# Mutating a minibinder against a DNA-binding protein

The target is a DNA-binding protein, or possibly one domain of it.

Target sequence: MLDPELLERITARRAELDELEEQLAEQLAEARAERDKLALAERVLERMSEQLADERASAAPMPGQVGGRAVMLIPHRTPGMEEAILPPDYQRILAAVRQAAGTVMARQVGDVLGMDVSARAKLEPLRGKLVRLTDRGWLRKLPDGRFTTRL

Starting minibinder: GVTVFAQIETEDGTYPLEIELPEEYANIDDDDDSWIDTIENILEKVPEELKEKLPYTMNILIFKGDDYYAFRVIQDENGNIYARRMDVDLN

Every structure and every effect on binding described here is computed rather than measured.

## T3E, T57I and A83S

The predicted verdict on this variant is an equivalent binder. The binder's Glu3 forms a salt bridge with target Lys37 but also sits near the like-charged Glu34. Ile57 still touches target Leu52 but lacks the hydroxyl with which threonine hydrogen-bonds to Arg56. Ser83 keeps the backbone hydrogen bond to target Val71. Gains and losses may cancel, and the starting design stays.

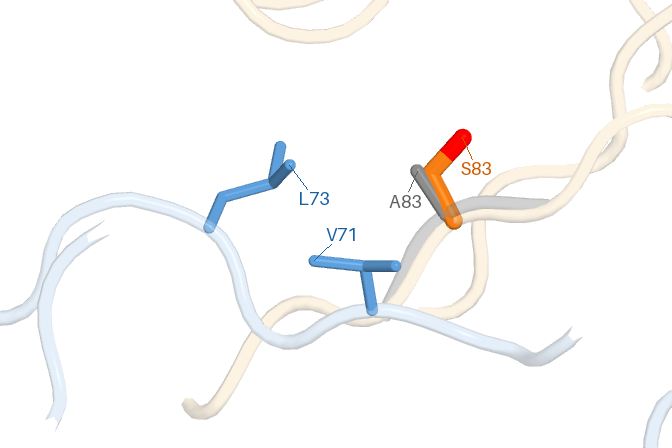
A83S beside target Val71 and Leu73, with the old binder overlaid on the new pose, the old side chain gray, the new one orange and target residues blue. Dashes in these pictures mark polar contacts in a single prediction; the description keeps to bonds found in a majority of the models.

## F5L, N59Q and F63L

Predicted binding holds steady with these mutations, so none is kept. All three lie on binder strands facing a long target helix. Position 5 trades target Leu38 and Ala41 for Leu45, position 63 loses Leu40, and the longer Gln59 reaches Leu52 as well as Met48. This largely nonpolar surface seems to accept leucine in place of the aromatic rings.

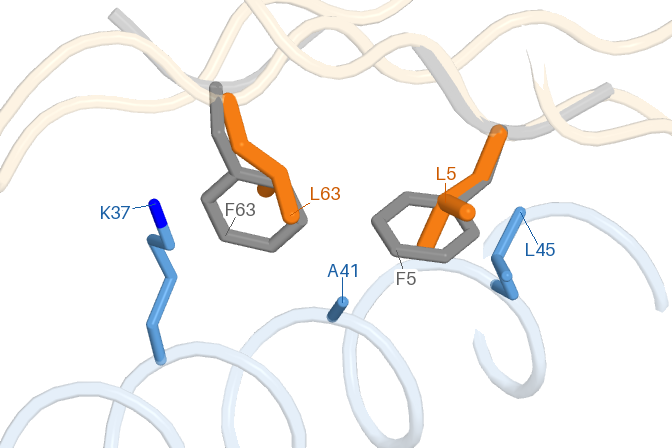
F63L and F5L with target Lys37, Ala41 and Leu45.

## I39T, R84A and V88Y

This variant is predicted to lose affinity and is dropped. The binder's Arg84, on the fifth strand, lies along the target loop from Val66 to Ala70 and hydrogen-bonds to its backbone; alanine reaches only Ala70. In the binder's tail, Tyr88 gains a hydrogen bond to target Gln51 but gives up valine's contact with Val44. Position 39 only grazes target Leu73 either way. No single mutation can be blamed.

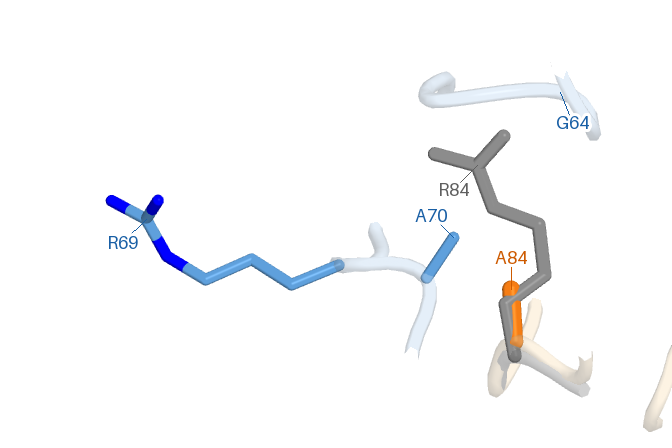
R84A with target Gly64, Arg69 and Ala70.

## D89S

With D89S present, the binder's modelled hold on the target is about the same. This tail residue hydrogen-bonds to target Arg47 through its backbone, which serine does equally well. The acidic side chain appears dispensable, but the mutation brings no clear gain and is left out.

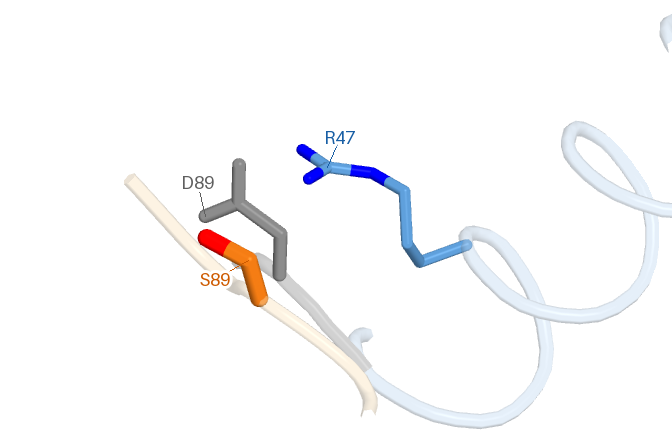
D89S beside target Arg47.

## R84Q, M86L and D89N

These mutations appear neutral for predicted binding and are not adopted. The binder's Gln84 retains only target Ala70 of arginine's loop contacts, Leu86 loosens from Met48, and Asn89 keeps the backbone bond to Arg47. Arginine's long reach over the loop is apparently not essential.

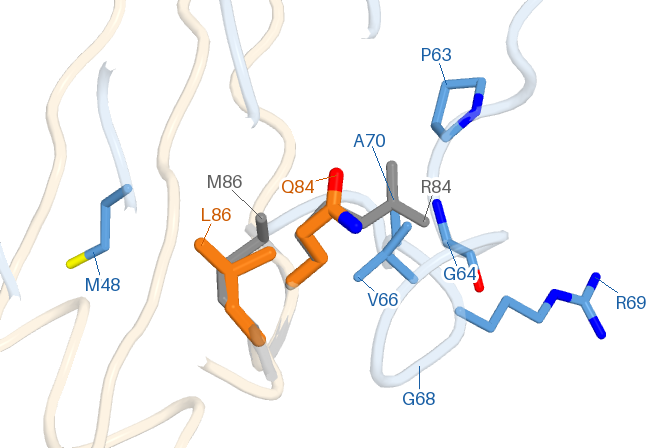
R84Q and M86L with target Met48 and loop residues including Val66, Arg69 and Ala70.

## M86L

Alone, M86L also yields an equivalent binder in the prediction. Leucine rests against target Met48 as methionine does, suggesting that either nonpolar side chain serves this part of the binder's tail. Met86 stays.

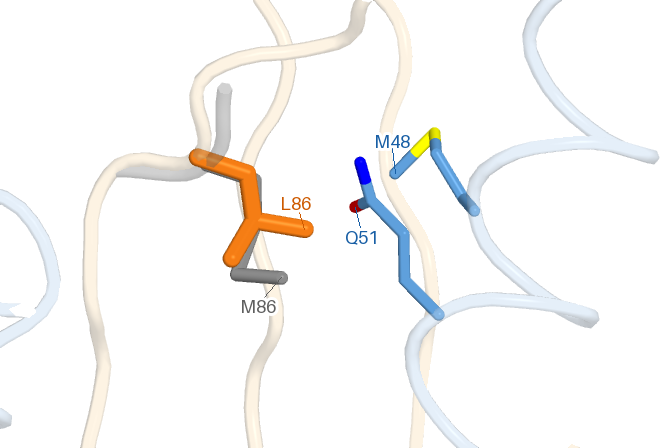
M86L with target Met48 and Gln51.

## A6L, Q7L and R84K

The computed binding verdict is no real change, and the starting design remains. On the binder's first strand, position 6 has no lasting target contact with either side chain, while Leu7 cannot make glutamine's hydrogen bond to target Ser49. Lys84 keeps the positive charge but, of arginine's partners, touches only target Ala70. Neither lost hydrogen bond seems critical.

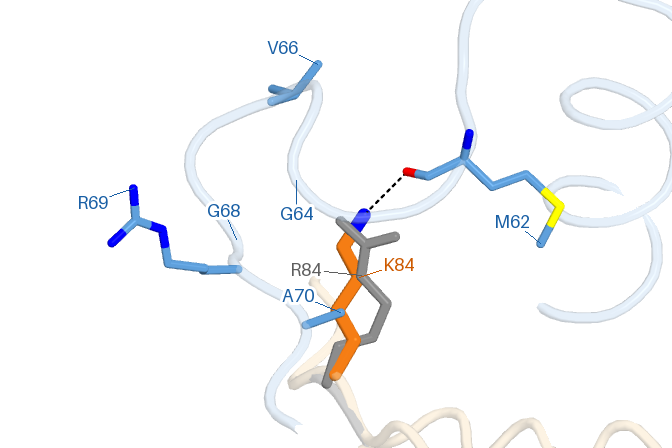
R84K beside the target loop, including Val66, Gly68, Arg69 and Ala70.

## W35D, L61P and L90I

This variant is expected to lose affinity and is set aside. Trp35, in the binder's helix, covers target Val71, which the small, charged aspartate hardly reaches. Pro61 keeps target Val44 and Leu45 but loses Ala41, and proline lacks the backbone NH that helps strands pair. Ile90 retains target Arg43 and Val44 and adds a backbone bond to Arg43. The first two mutations are the likelier causes, though neither is isolated.

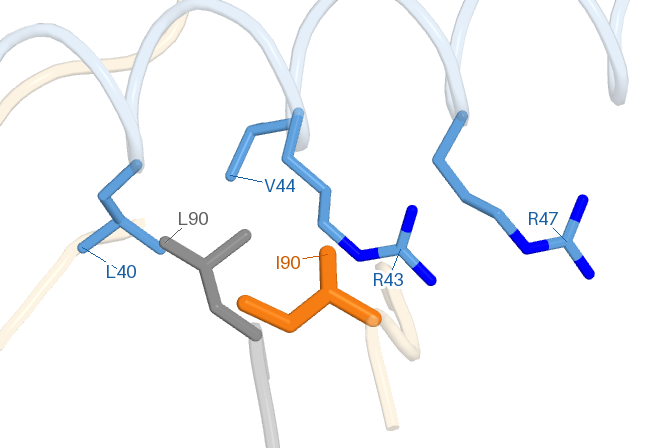
L90I with target Leu40, Arg43, Val44 and Arg47.

## Q7K, L54M and I81L

With these three present, the binder's hold is predicted to tighten. The variant becomes the best design so far, and all three carry forward. Its Lys7 gives up the hydrogen bond to target Ser49, the loop residue Met54 makes no steady target contact, and Leu81 preserves both backbone pairing and side-chain contact with target Leu73. Elsewhere, binder Asp33 settles against target Pro87 and Pro88, and binder Ile36 against Pro87. Similar contacts arise in variants that do not improve, so the contacts leave the gain unexplained.

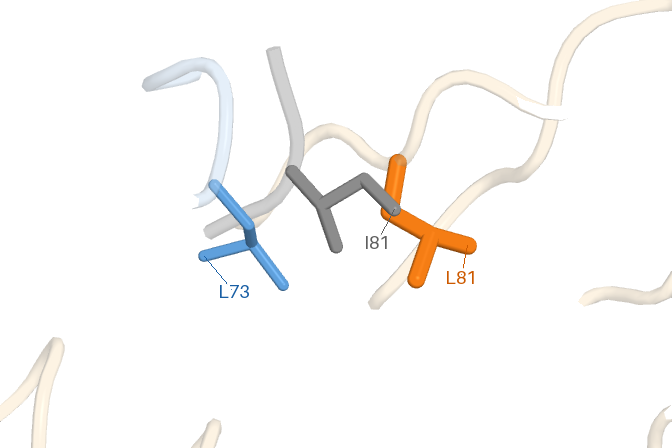
I81L against target Leu73.

## R84T

R84T appears neutral in the prediction and is not kept. In the best design so far, the binder's Arg84 simply leans on target Ala70, and the much shorter threonine manages the same.

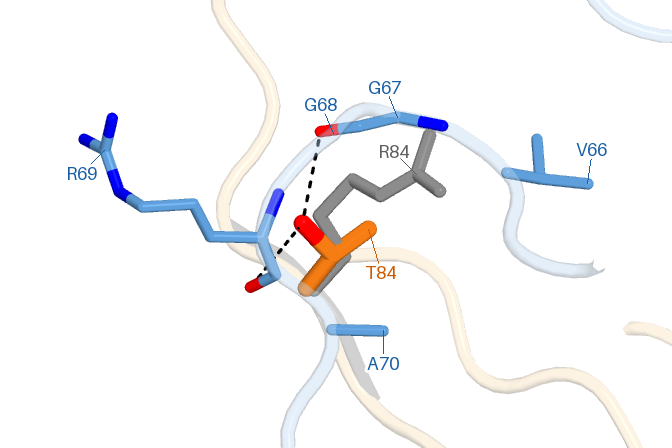
R84T beside the target loop from Val66 to Ala70.

## E40L, I60A and D87N

The predicted verdict is again an equivalent binder, so nothing carries forward. Glu40, in the binder's helix, forms a salt bridge with target Arg136 and a hydrogen bond to the Ile74 backbone. Leucine loses both but lies against target Leu73, Ile74 and Arg132, and this nonpolar contact may compensate. Binder positions 60 and 87 only brush the target before and after.

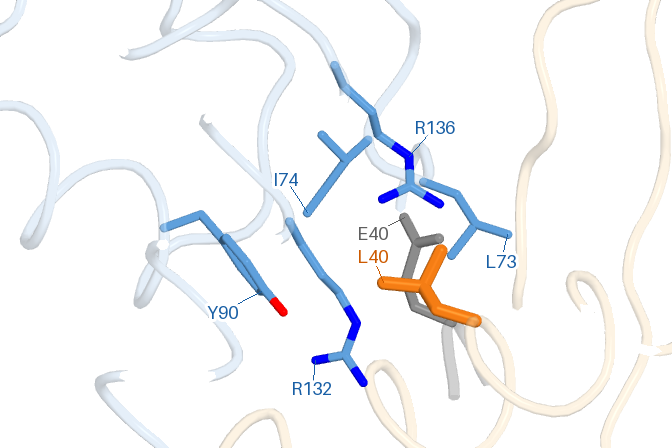
E40L with target Leu73, Ile74, Tyr90, Arg132 and Arg136.

## L90V

Modelled binding is steady with L90V. Near the end of the binder's tail, valine keeps leucine's contacts with target Arg43 and Val44 and also touches Arg47. A smaller nonpolar group seems sufficient but no better, and Leu90 stays.

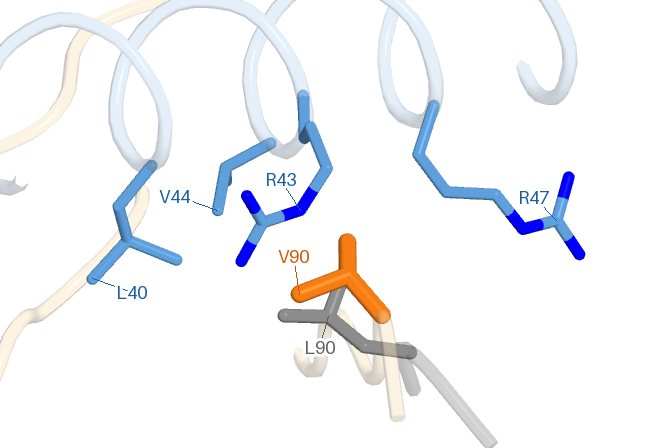
L90V with target Leu40, Arg43, Val44 and Arg47.

## E9P

The E9P variant is predicted to gain affinity and becomes the best design so far. Glu9, on the binder's first strand, forms a salt bridge with target Arg56, whereas proline makes no steady target contact. Farther away, binder Asp33 gains a salt bridge with target Arg69, binder Ile36 meets target Leu73, and binder Tyr82 meets target Val71. Proline restricts the backbone and may subtly alter how the binder sits, although that is an inference. A salt bridge, then, is not always worth preserving.

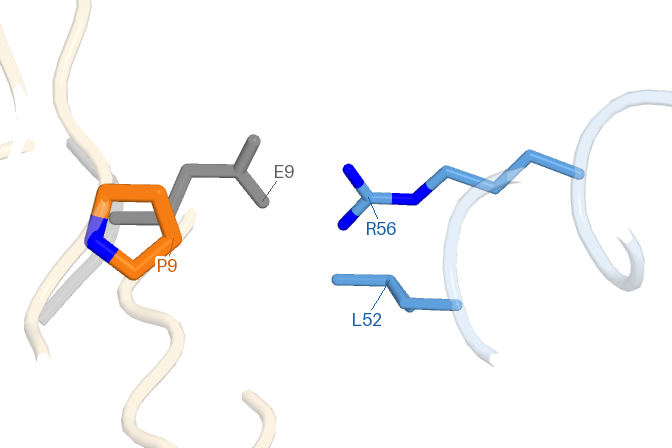
E9P with target Leu52 and Arg56.

## M86E, V88I and D89N

With this trio present, the binder's predicted hold loosens greatly, and the variant is discarded. Glu86 places a charge where methionine lay against target Met48, and that contact fades. Ile88 retains target Val44, Arg47 and Met48, and Asn89 retains its backbone bond, but binder Asp87 loses its own to target Gln51. Since D89N and a nonpolar replacement at 86 are tolerated earlier, the glutamate is the main suspect, though isoleucine's extra bulk could contribute.

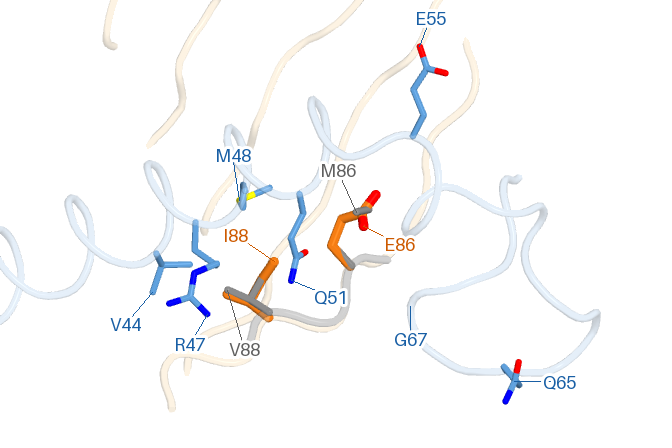
V88I and M86E with target residues including Val44, Arg47, Met48 and Gln51.

## T14V

T14V appears to compromise predicted binding and is not kept. Neither threonine nor valine at this spot on the binder's second strand has a steady target contact. Binder Ile36 slips off target Leu73 while other contacts form, so the effect may be indirect; the contacts offer no clear cause.

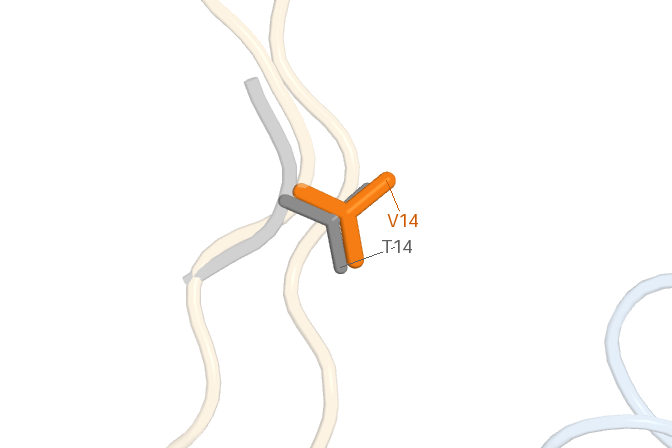
T14V, with no target residue close enough to be drawn.

## E44D

The E44D variant is computed to be an equivalent binder. Although one carbon shorter, aspartate in the binder's helix still forms the salt bridge with target Arg132, whose flexible side chain can plausibly meet either acid. Glu44 stays.

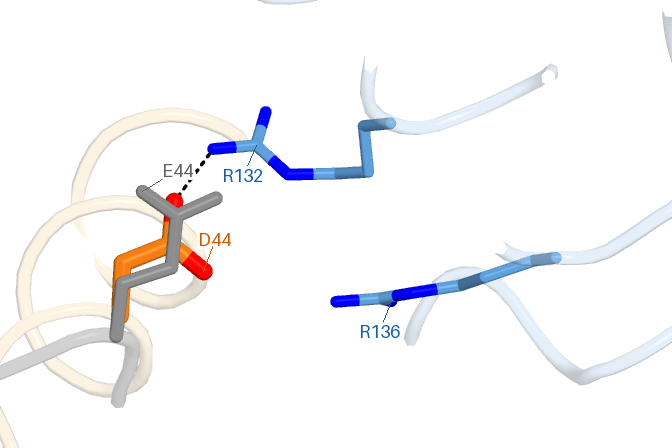
E44D with target Arg132 and Arg136.

## T57I

Predicted binding worsens with T57I alone, and threonine is retained. On the binder's third strand, isoleucine keeps the contact with target Leu52 but loses the hydrogen bond to Arg56. The same mutation is part of the neutral first variant, where Glu9 is still available to engage Arg56. With Pro9 in place, the hydroxyl may matter more, or the first variant's other mutations may have masked the cost.

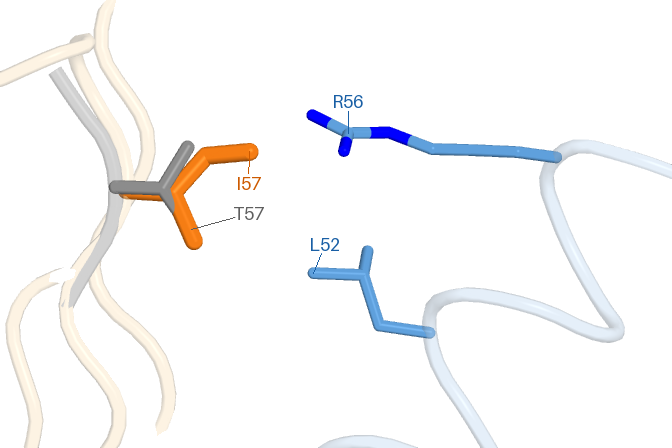
T57I with target Leu52 and Arg56.

## R84F

The R84F variant is predicted to lose a great deal of affinity and is dropped. Phenylalanine still touches target Ala70 but cannot make arginine's hydrogen bond to the Gly68 backbone. The salt bridge from binder Asp33 to target Arg69 also disappears, as does binder Ile36's contact with target Leu73. Glutamine, lysine and threonine are tolerated here without such a hydrogen bond, so a likelier explanation is that the rigid, bulky ring fits poorly beside the loop.

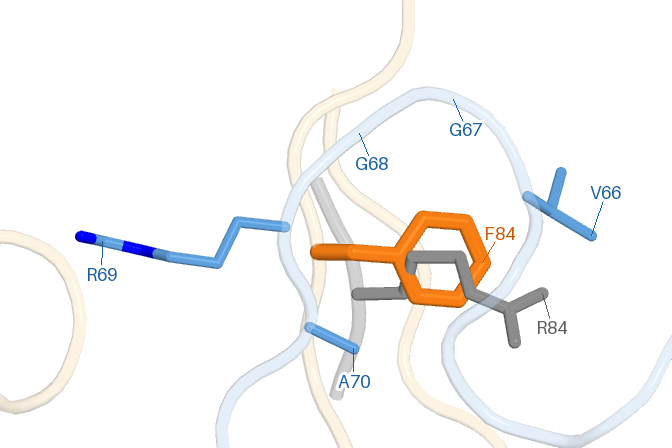
R84F beside the target loop from Val66 to Ala70.

## The best design and what the target wants

The best design overall carries Q7K, E9P, L54M and I81L. It is predicted to bind far better than the start, with a confidently modelled interface.

Final sequence: GVTVFAKIPTEDGTYPLEIELPEEYANIDDDDDSWIDTIENILEKVPEELKEKMPYTMNILIFKGDDYYAFRVIQDENGNLYARRMDVDLN

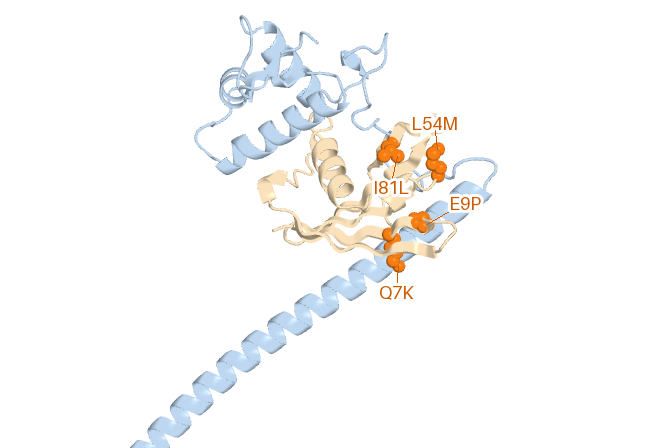
The final complex, with the target pale blue, the binder pale orange and side chains that differ from the start as orange spheres.

Along the target helix bearing Ala41, Val44, Leu45 and Met48, the predictions favor a mostly nonpolar binder surface. Phe5, Leu61, Phe63 and Tyr68 supply it from the sheet, and Met86, Val88 and Leu90 from the tail. Leucine is tolerated at 5, 63 and 86, and valine at 90. Farther along, binder Arg72 pairs with target Glu55, and the small, polar Thr57 is favored opposite target Arg56 once Pro9 is present.

At target Val71 to Leu73, the models retain backbone pairing through binder positions 81 and 83, with nonpolar cover from Trp35, Ile36 and Leu81. Nearby target arginines meet acidic binder residues: Arg69 pairs with Asp33, Arg132 with Asp37 and Glu44, and Arg136 with Glu40. Aspartate serves at 44, and the acid at 40 appears replaceable by leucine.

The predictions favor a polar or flexible side chain at binder position 84 and disfavor phenylalanine there, as well as isoleucine at 57 and valine at 14 in the final design. Acids at 35 or 86, proline at 61, alanine at 84 and larger side chains at 88 deserve caution, although each appears only within a combination predicted to weaken binding.